Substitutions in a minibinder against a putative sugar transferase

A tryptophan lay in one strand of the target, near a run of hydrophobic strand residues and a stretch of helix. The target was a putative nucleotide-diphospho-sugar transferase from Gammaproteobacteria, possibly a single domain, and the binder had 93 residues. All structures and binding outcomes here were computed rather than measured.

Target sequence: GRFTWMKQKITLGIVASGVNLFMFDADVVLFDVPDTKSMLSKPVDVLYQIDYMDYHGAYLNGPDWTKNYLDEVHEHESNFNSGQMWYKASKRVSTWLQMSLAHGVQCAPSCGLEQNVLYEASRMASTTGDESLGVEPFELTLDRLPITYATHCSRTTDMMNDWEVVSHFPEFITLHMCCAGSKYIGMGNALAKRKCSIETPNPNCIDVRASA

Starting binder: SKKIKINLYLPKDAPNFIMIQVDEDDEEVMELLYDFFDAAVKAIRNAPEEEREEILEEVKEEIIEENPGKVETDEVIEIMEELAEIILEIFNN

Backbone model:
Amino acid sequence: GRFTWMKQKITLGIVASGVNLFMFDADVVLFDVPDTKSMLSKPVDVLYQIDYMDYHGAYLNGPDWTKNYLDEVHEHESNFNSGQMWYKASKRVSTWLQMSLAHGVQCAPSCGLEQNVLYEASRMASTTGDESLGVEPFELTLDRLPITYATHCSRTTDMMNDWEVVSHFPEFITLHMCCAGSKYIGMGNALAKRKCSIETPNPNCIDVRASA
Amino acid sequence: SKKIKINLYLPKDAPNFIMIQVDEDDEEVMELLYDFFDAAVKAIRNAPEEEREEILEEVKEEIIEENPGKVETDEVIEIMEELAEIILEIFNN
Repeated sequence: GRFTWMKQKITLGIVASGVNLFMFDADVVLFDVPDTKSMLSKPVDVLYQIDYMDYHGAYLNGPDWTKNYLDEVHEHESNFNSGQMWYKASKRVSTWLQMSLAHGVQCAPSCGLEQNVLYEASRMASTTGDESLGVEPFELTLDRLPITYATHCSRTTDMMNDWEVVSHFPEFITLHMCCAGSKYIGMGNALAKRKCSIETPNPNCIDVRASA
Repeated sequence: SKKIKINLYLPKDAPNFIMIQVDEDDEEVMELLYDFFDAAVKAIRNAPEEEREEILEEVKEEIIEENPGKVETDEVIEIMEELAEIILEIFNN
């Protein structure tokens, strides 16, 4: 809707000013401080959150699940969620964001979500550019954020819910509650669960959810 | 009362880098904050470093004057002040 375009406008304004930006939706829980130095060192323009995860399959693959799962996620080239996005400030990134806004204005509401518009504009950047903006094709490099910037959405849901995913994956830096039925309750439960690991109880843990 | 939630994170070890978490609930406040950010950057980009803080204060006051009824809460004013601090940090480094 309109708020989605405002998010893109703000993103463009900041990036066009020469400022690198990590943008999070309001339903993202931050468990730890993002590793911004690692992100700045990567030779990419944009890092994006994957949209869906197969947590059941990943959990069964044992302790090296993040490596194995990431290697097998290549089939989901459009596995793109805009709820966690890192942008390296540059003219080509700001041009891509301008193309995204222009495309979204033309195709809304039929193009659906903001992330669809961003993805489509990334394809246009490398193929046709944007004749209406006078933009010739250019190279835009996108890659996935590490899986530690996590999605709540699972292709398999047998054993996962809003608050239990955190106990199985203590390495998460964030969790985007994109598929949670009650997002703010889910965020609260995830935070409480992180502090009170089922496998390694923390005696300093305060269970703000269990005391009701 | 309507609650505005914009969390700004300035990493200590990553100059020229901000992290923003946005609340989807108030399009008018978000548009106002965008207008402030855009005006602020344009106003200070070519200004001498020693004048930038005063210029940002003037831009903030102008945005407040142009949007009566939208910036009457201390919360919106505090967010603009936090944005101004981030903008100064970025352009003065």

The binder's second strand paired with the target's backbone from Asn20 to Ala26, while its first helix lay against the target helix carrying Met6, Ile10, Ile14 and Ser17. Each round made substitutions in the working design, meaning the best binder so far, and was compared with it.

Round 1 changed phenylalanine 17 to leucine and glutamine 21 to histidine. The phenylalanine had touched target Asn20, Phe22, Thr36, Leu40 and Trp86, and the glutamine had hydrogen bonded to the backbone of target Asp25 and Val28. Carrying both, the predicted complex appeared much less stable. No reliable pose emerged, though histidine may have been unable to reproduce those bonds.

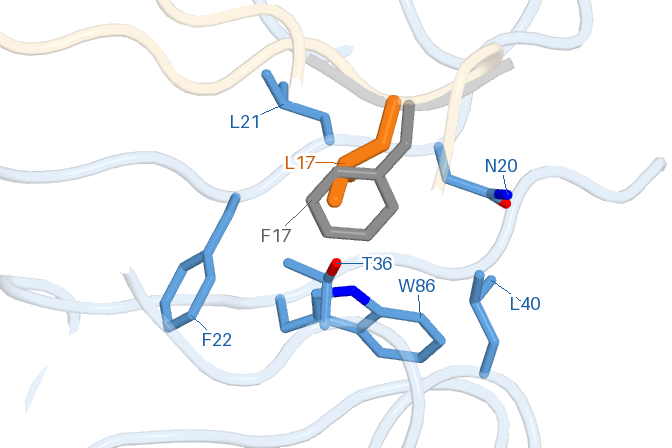
Phenylalanine 17 to leucine near target Phe22 and Trp86, with the old side chain gray, the new one orange and target residues blue. Here and below, any dashes link polar atoms that lie close in one sampled model; the discussion ignores those that don't recur across predictions.

Round 2 changed asparagine 7 to lysine, valine 22 to alanine and glutamate 27 to aspartate. The asparagine had no lasting contact, the valine touched target Met23, and the glutamate bonded to target Phe3's backbone. The substitutions improved predicted affinity and were kept. Binder Ala22 retained the strand's hydrogen bonds, while Asp27 only grazed target Met6. Binder Glu24 no longer sat near target Asp25, which may have eased charge repulsion.

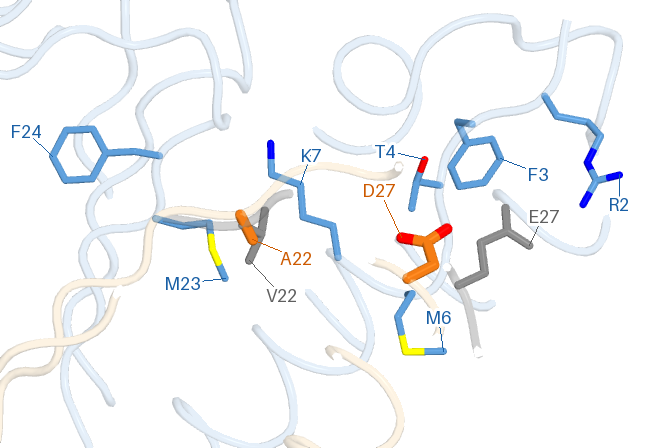
Valine 22 to alanine and glutamate 27 to aspartate near target Phe3, Met6 and Met23.

Round 3 changed isoleucine 18 to leucine and phenylalanine 37 to tyrosine, which had rested on target Val19 and on target Ile14 and Ser17, respectively. With this pair, binding was expected to increase, and both were carried forward. The leucine packed against target Ile14 and Leu21, and the tyrosine added a hydrogen bond to target Ser17. Either could have helped, as both matched the local chemistry.

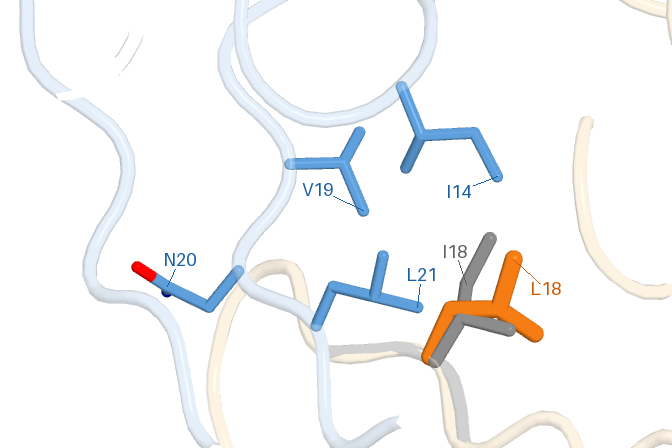
Isoleucine 18 to leucine among target Ile14, Val19 and Leu21.

Round 4 changed phenylalanine 17 to tyrosine, tyrosine 37 to phenylalanine and isoleucine 90 to phenylalanine. The old residues had contacted the target's Trp86 patch, Ser17 and Val19, in that order. Predicted binding was badly impaired. Binder Tyr17 gained a hydrogen bond to target Trp86, but the bond to target Ser17 vanished. Binder Phe90 stayed on target Val19 while neighboring Phe91 lost it, possibly through crowding.

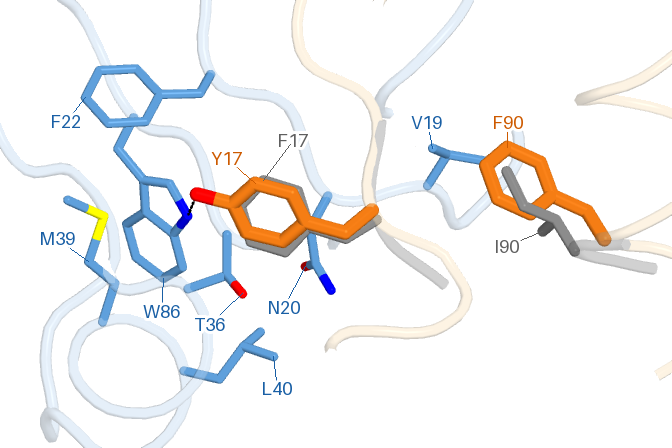
Phenylalanine 17 to tyrosine and isoleucine 90 to phenylalanine near target Trp86 and Val19.

Round 5 changed phenylalanine 17 to leucine and isoleucine 90 to leucine, again at the target's Trp86 patch and Val19. The modelled effect on target engagement was an improvement, and this became the working design. Binder Leu17 kept target Asn20, Leu21, Thr36 and Trp86 but gave up Phe22 and Leu40, while Leu90 stayed on target Val19. The contacts did not explain the gain, but leucine's acceptance here cast suspicion on the histidine in round 1.

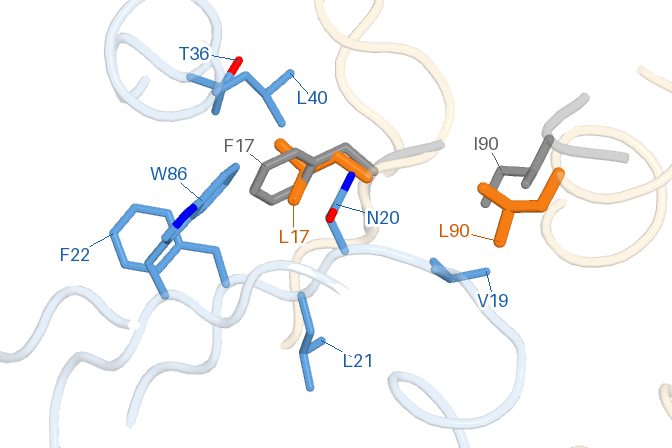
Phenylalanine 17 to leucine and isoleucine 90 to leucine near target Trp86 and Val19.

Round 6 changed leucine 17 to phenylalanine, alanine 22 to valine and tyrosine 37 to phenylalanine. These had provided packing on target Trp86, strand pairing and the bond to target Ser17. With the three reversions, the computed complex looked far less stable. The ring at 17 regained target Phe22 and Leu40, and the valine touched target Lys7 and Met23, but the ring at 37 lost target Ser17. The added packing apparently did not compensate.

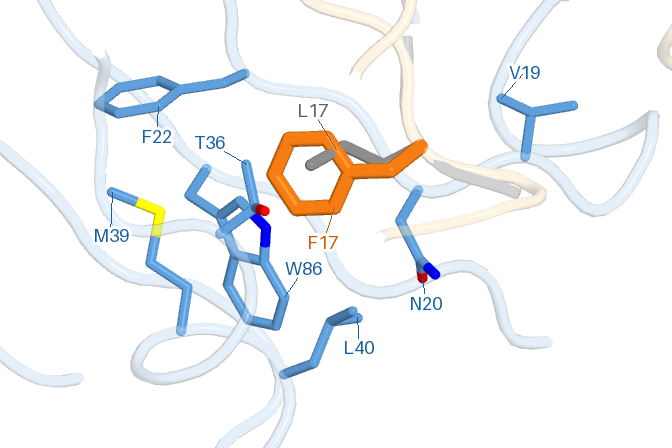
Leucine 17 to phenylalanine near target Phe22, Leu40 and Trp86.

Round 7 changed proline 11 to serine, isoleucine 20 to serine and tyrosine 34 to phenylalanine. The proline had brushed target Thr36, the isoleucine had covered target Leu21 and Met23, and the tyrosine lay on target Lys9 and Ile10. Predicted affinity weakened sharply. The pose shifted, and although binder Ser11 bonded to target Thr36, position 20 lost its backbone bonds to target Phe22 and Phe24. Serine was probably too small and polar to hold that stretch of the pairing.

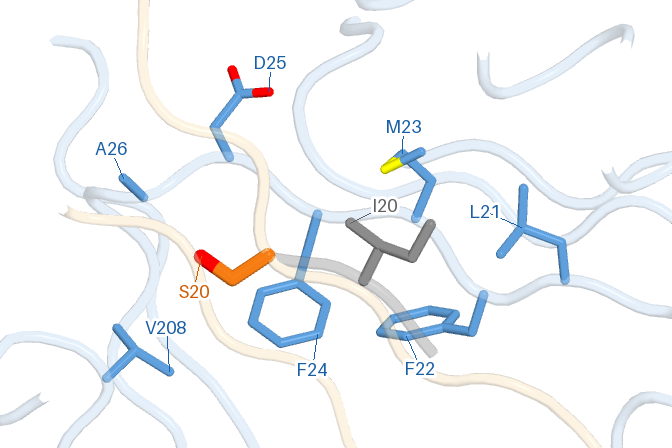
Isoleucine 20 to serine beside target Leu21, Phe22, Met23 and Phe24.

Round 8 changed glutamate 24 to aspartate, aspartate 27 to glutamine, methionine 30 to leucine and glutamate 82 to glutamine. The first two had been near target Phe3, the methionine touched target Ile10, and the last made no steady contact. Binding was expected to rise, and all four were adopted. Binder Asp24 met target Thr4, Gln27 packed on target Met6, and Leu30 made only glancing contacts. Better packing or reduced negative charge may have contributed.

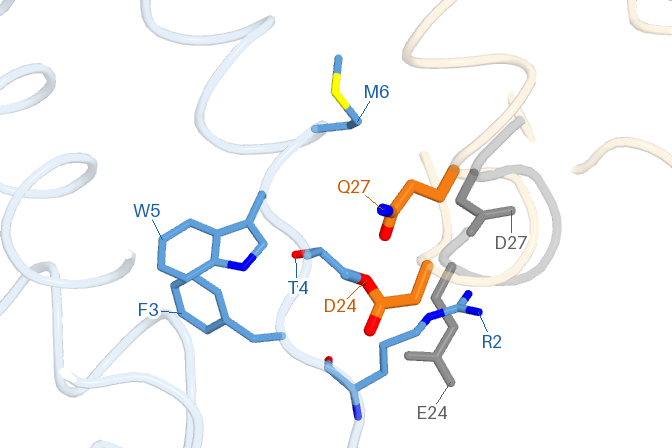
Aspartate 27 to glutamine and glutamate 24 to aspartate near target Phe3, Thr4 and Met6.

Round 9 changed alanine 22 to methionine, glutamate 31 to methionine and tyrosine 37 to leucine. The alanine had made only backbone bonds, the glutamate touched target Met6, and the tyrosine spanned target Gly13, Ile14 and Ser17. In the model, binding was heavily impaired. Both methionines gained contacts along the target helix, but the leucine kept only target Ile14. Losing the Ser17 bond or crowding position 22 could have been responsible.

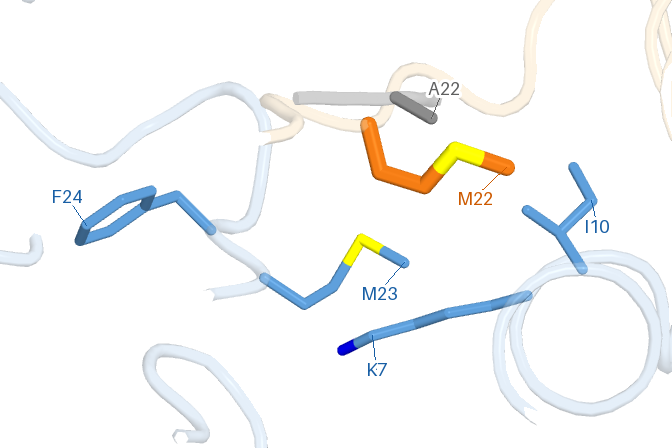
Alanine 22 to methionine near target Lys7, Ile10 and Met23.

Round 10 changed leucine 30 to tyrosine and tyrosine 34 to phenylalanine. The leucine had skimmed target Met6, Lys7 and Ile10, and the tyrosine had rested on target Lys9 and Ile10. Predicted engagement was greatly reduced. The new tyrosine touched only target Met6, the phenylalanine only target Ile10, and binder Leu18 lost target Leu21. A bulky ring at 30 may have disturbed how the helices sat together.

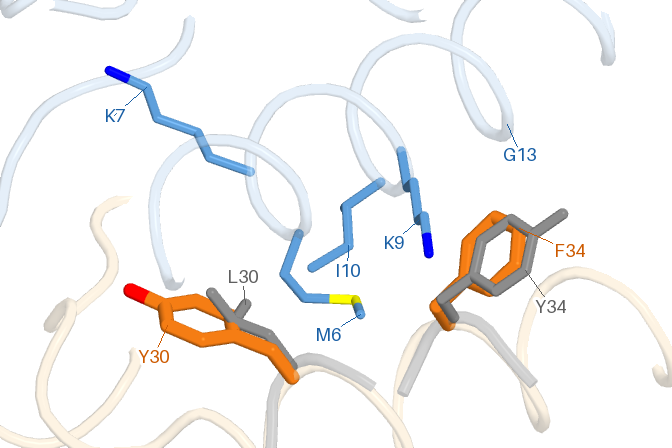
Tyrosine 34 to phenylalanine and leucine 30 to tyrosine near target Met6, Lys9 and Ile10.

Round 11 changed aspartate 24 to glutamate, aspartate 25 to glycine, glutamine 27 to aspartate and tyrosine 37 to tryptophan. Their respective target partners had been Thr4, Arg2 through a salt bridge, Met6 and the Ser17 patch. The modelled complex appeared about as stable as the working design, which stayed. The salt bridge disappeared, but the tryptophan bonded to target Ser17 and Gly13's backbone and reached Val19. Its ring nitrogen plausibly stood in for tyrosine's hydroxyl.

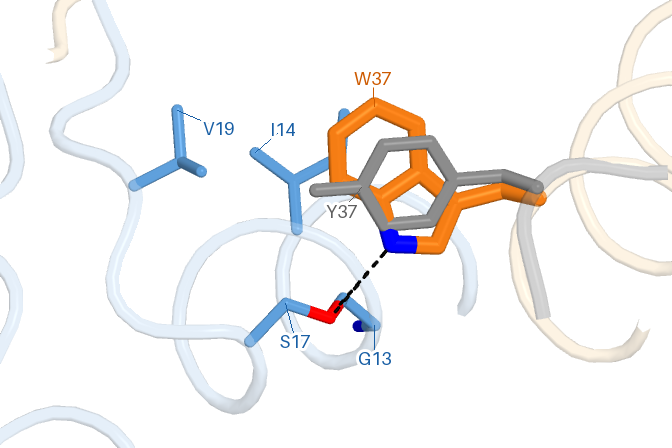
Tyrosine 37 to tryptophan near target Gly13, Ile14, Ser17 and Val19.

Round 12 changed leucine 17 to histidine, isoleucine 20 to serine and alanine 22 to phenylalanine. All lay on the pairing strand, facing target Trp86, Met23 and the Phe24 backbone, respectively. Predicted affinity fell steeply, and no dependable pose was found. Replacing hydrophobic packing with polar groups while adding bulk at 22 likely disrupted the pairing.

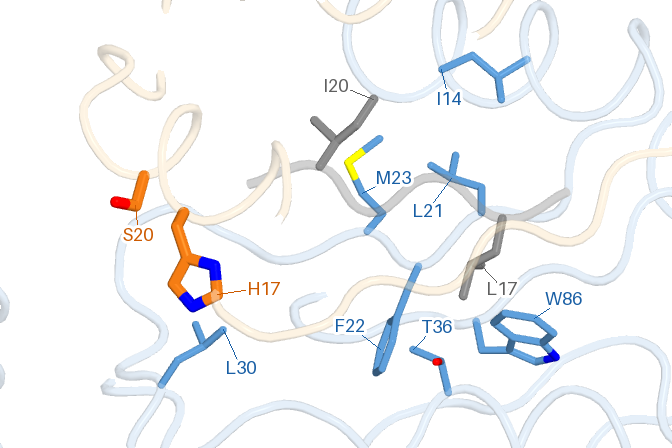
Isoleucine 20 to serine and leucine 17 to histidine, overlaid on the earlier design's pose near target Leu21, Met23 and Trp86.

Round 13 changed leucine 17 to threonine and aspartate 24 to leucine, which had contacted the target's Trp86 patch and Thr4. Binding was expected to stay level, and neither was kept. The threonine still touched target Thr36 and Trp86 and hydrogen bonded to Asn20, while the leucine barely reached the target. A compact, partly polar residue seemed adequate at 17.

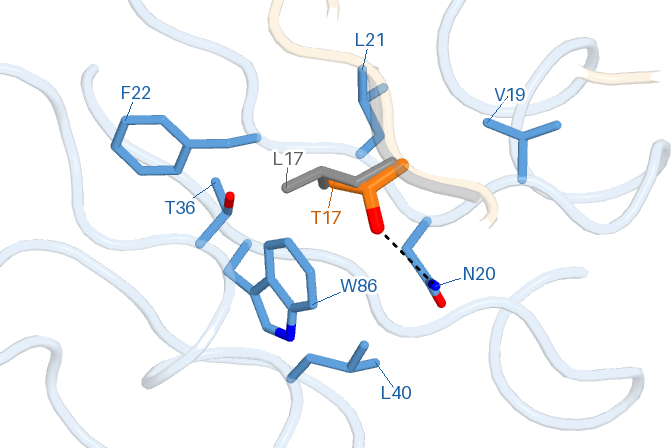
Leucine 17 to threonine near target Asn20, Thr36 and Trp86.

Round 14 changed lysine 5 to glutamate and tyrosine 34 to glutamate. The lysine had touched target Ala26 and Tyr184, and the tyrosine target Lys9 and Ile10. Computed binding was essentially unchanged, so the working design stood. Binder Glu5 hydrogen bonded to target Tyr184, and Glu34 retained both of the tyrosine's neighbors. Position 34 apparently did not need a ring, perhaps because an acid suited the nearby lysine.

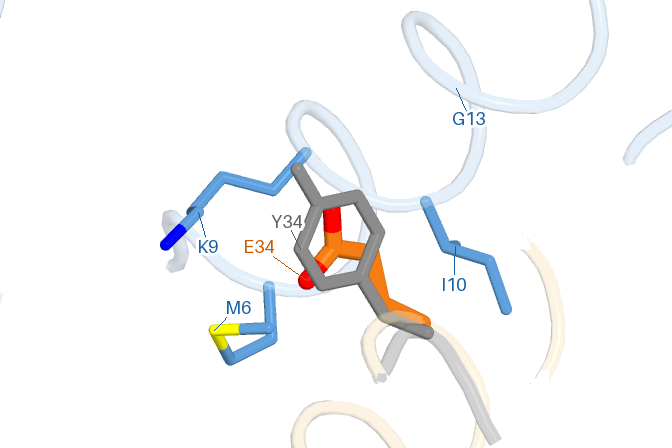
Tyrosine 34 to glutamate near target Lys9 and Ile10.

Round 15 changed aspartate 24 to glutamate and tyrosine 37 to phenylalanine, which had touched target Thr4 and bonded to target Ser17, respectively. Engagement was predicted to drop. The glutamate made no lasting contact, and the phenylalanine still packed on target Ile14 and Ser17 but could not hydrogen bond. Since the same glutamate appeared tolerable in round 11, the missing hydroxyl was the likelier cause.

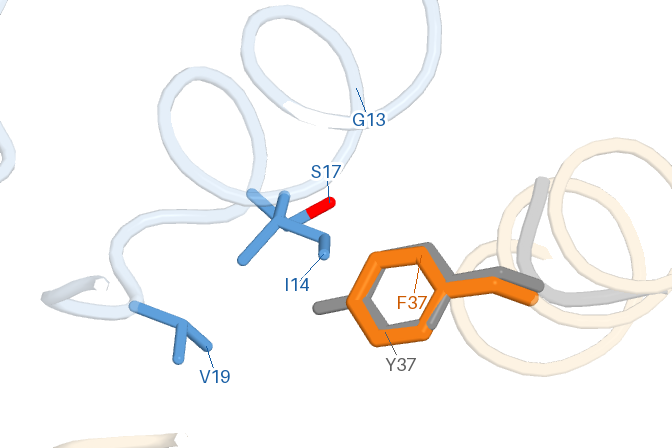
Tyrosine 37 to phenylalanine near target Ile14 and Ser17.

Round 16 changed alanine 14 to asparagine and aspartate 24 to asparagine. The alanine had grazed target Thr36 and Leu40, and the aspartate had met target Thr4. The predicted complex looked about equally stable, and the pair was not adopted. Both asparagines made only faint contacts, suggesting that these loop positions contributed little.

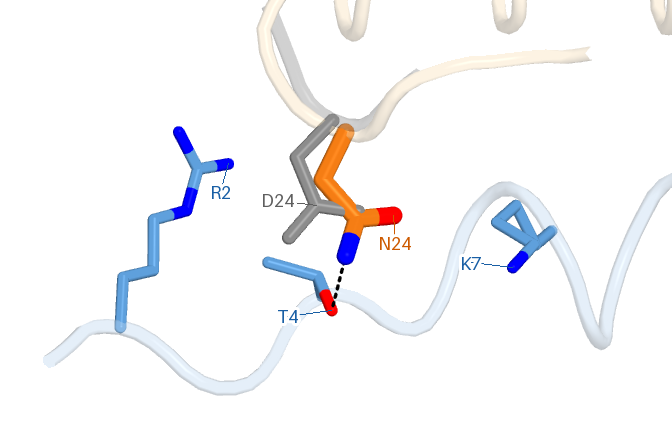
Aspartate 24 to asparagine near target Arg2, Thr4 and Lys7.

Round 17 changed leucine 18 to valine, leucine 33 to histidine and tyrosine 37 to glycine. The leucines had packed on target Ile14 and Leu21 and brushed target Ile10, respectively, and the tyrosine had covered target Gly13, Ile14 and Ser17. Predicted affinity was much weaker, with no trustworthy pose. Shrinking both residues over target Ile14 probably left a gap, and glycine may also have loosened the binder's helix.

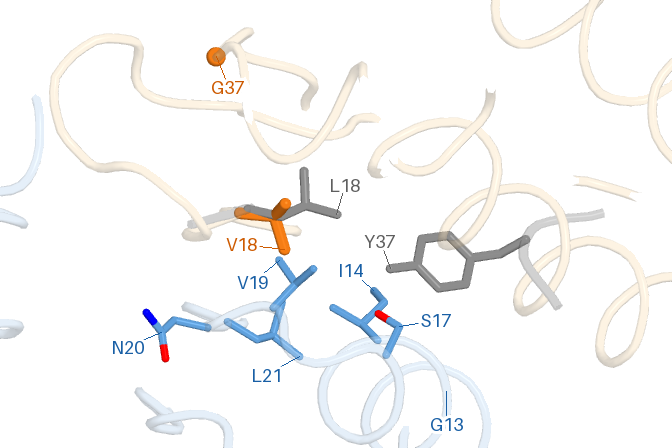
Leucine 18 to valine and tyrosine 37 to glycine near target Ile14, Ser17 and Leu21.

The best design overall came from round 8. It accumulated the substitutions of rounds 2, 3, 5 and 8 and was predicted to bind far better than the start, with a confidently modelled interface.

Final binder: SKKIKIKLYLPKDAPNLLMIQADDDDQEVLELLYDFYDAAVKAIRNAPEEEREEILEEVKEEIIEENPGKVETDEVIEIMEQLAEIILELFNN

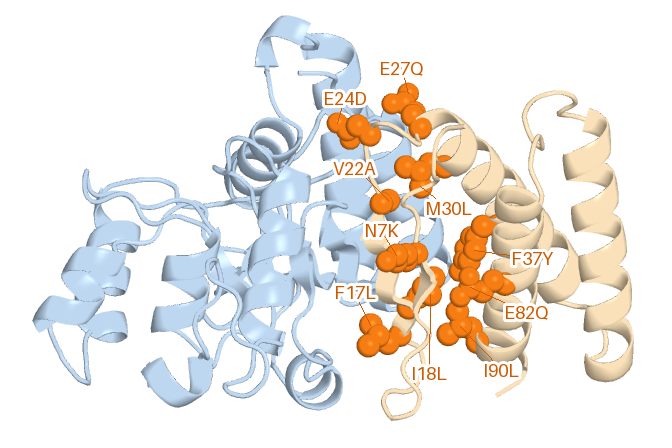
The whole final complex, with the target pale blue, the binder pale orange and side chains differing from the start as orange spheres.

Because substitutions always came in groups, the lessons for single positions remained inferences. The predictions favored a binder strand paired with target Asn20 through Ala26, with leucine at 18 and isoleucine at 20 covering target Ile14, Leu21 and Met23, glutamine at 21 bonding to the target backbone, and a small alanine at 22. They favored a compact leucine or threonine at 17 against target Trp86, and leucine at 90 on target Val19. At 37 they favored an aromatic side chain able to hydrogen bond to target Ser17, either tyrosine or tryptophan. Binder positions 5, 14 and 24 looked permissive, and 34 accepted glutamate. The choices to avoid, each seen only in variants predicted to bind worse than their working design, were serine at 20, histidine at 17 or 21, bulky residues at 22, tyrosine at 30, phenylalanine at 34 or 90, and any replacement of binder Tyr37 that gave up its hydrogen bond.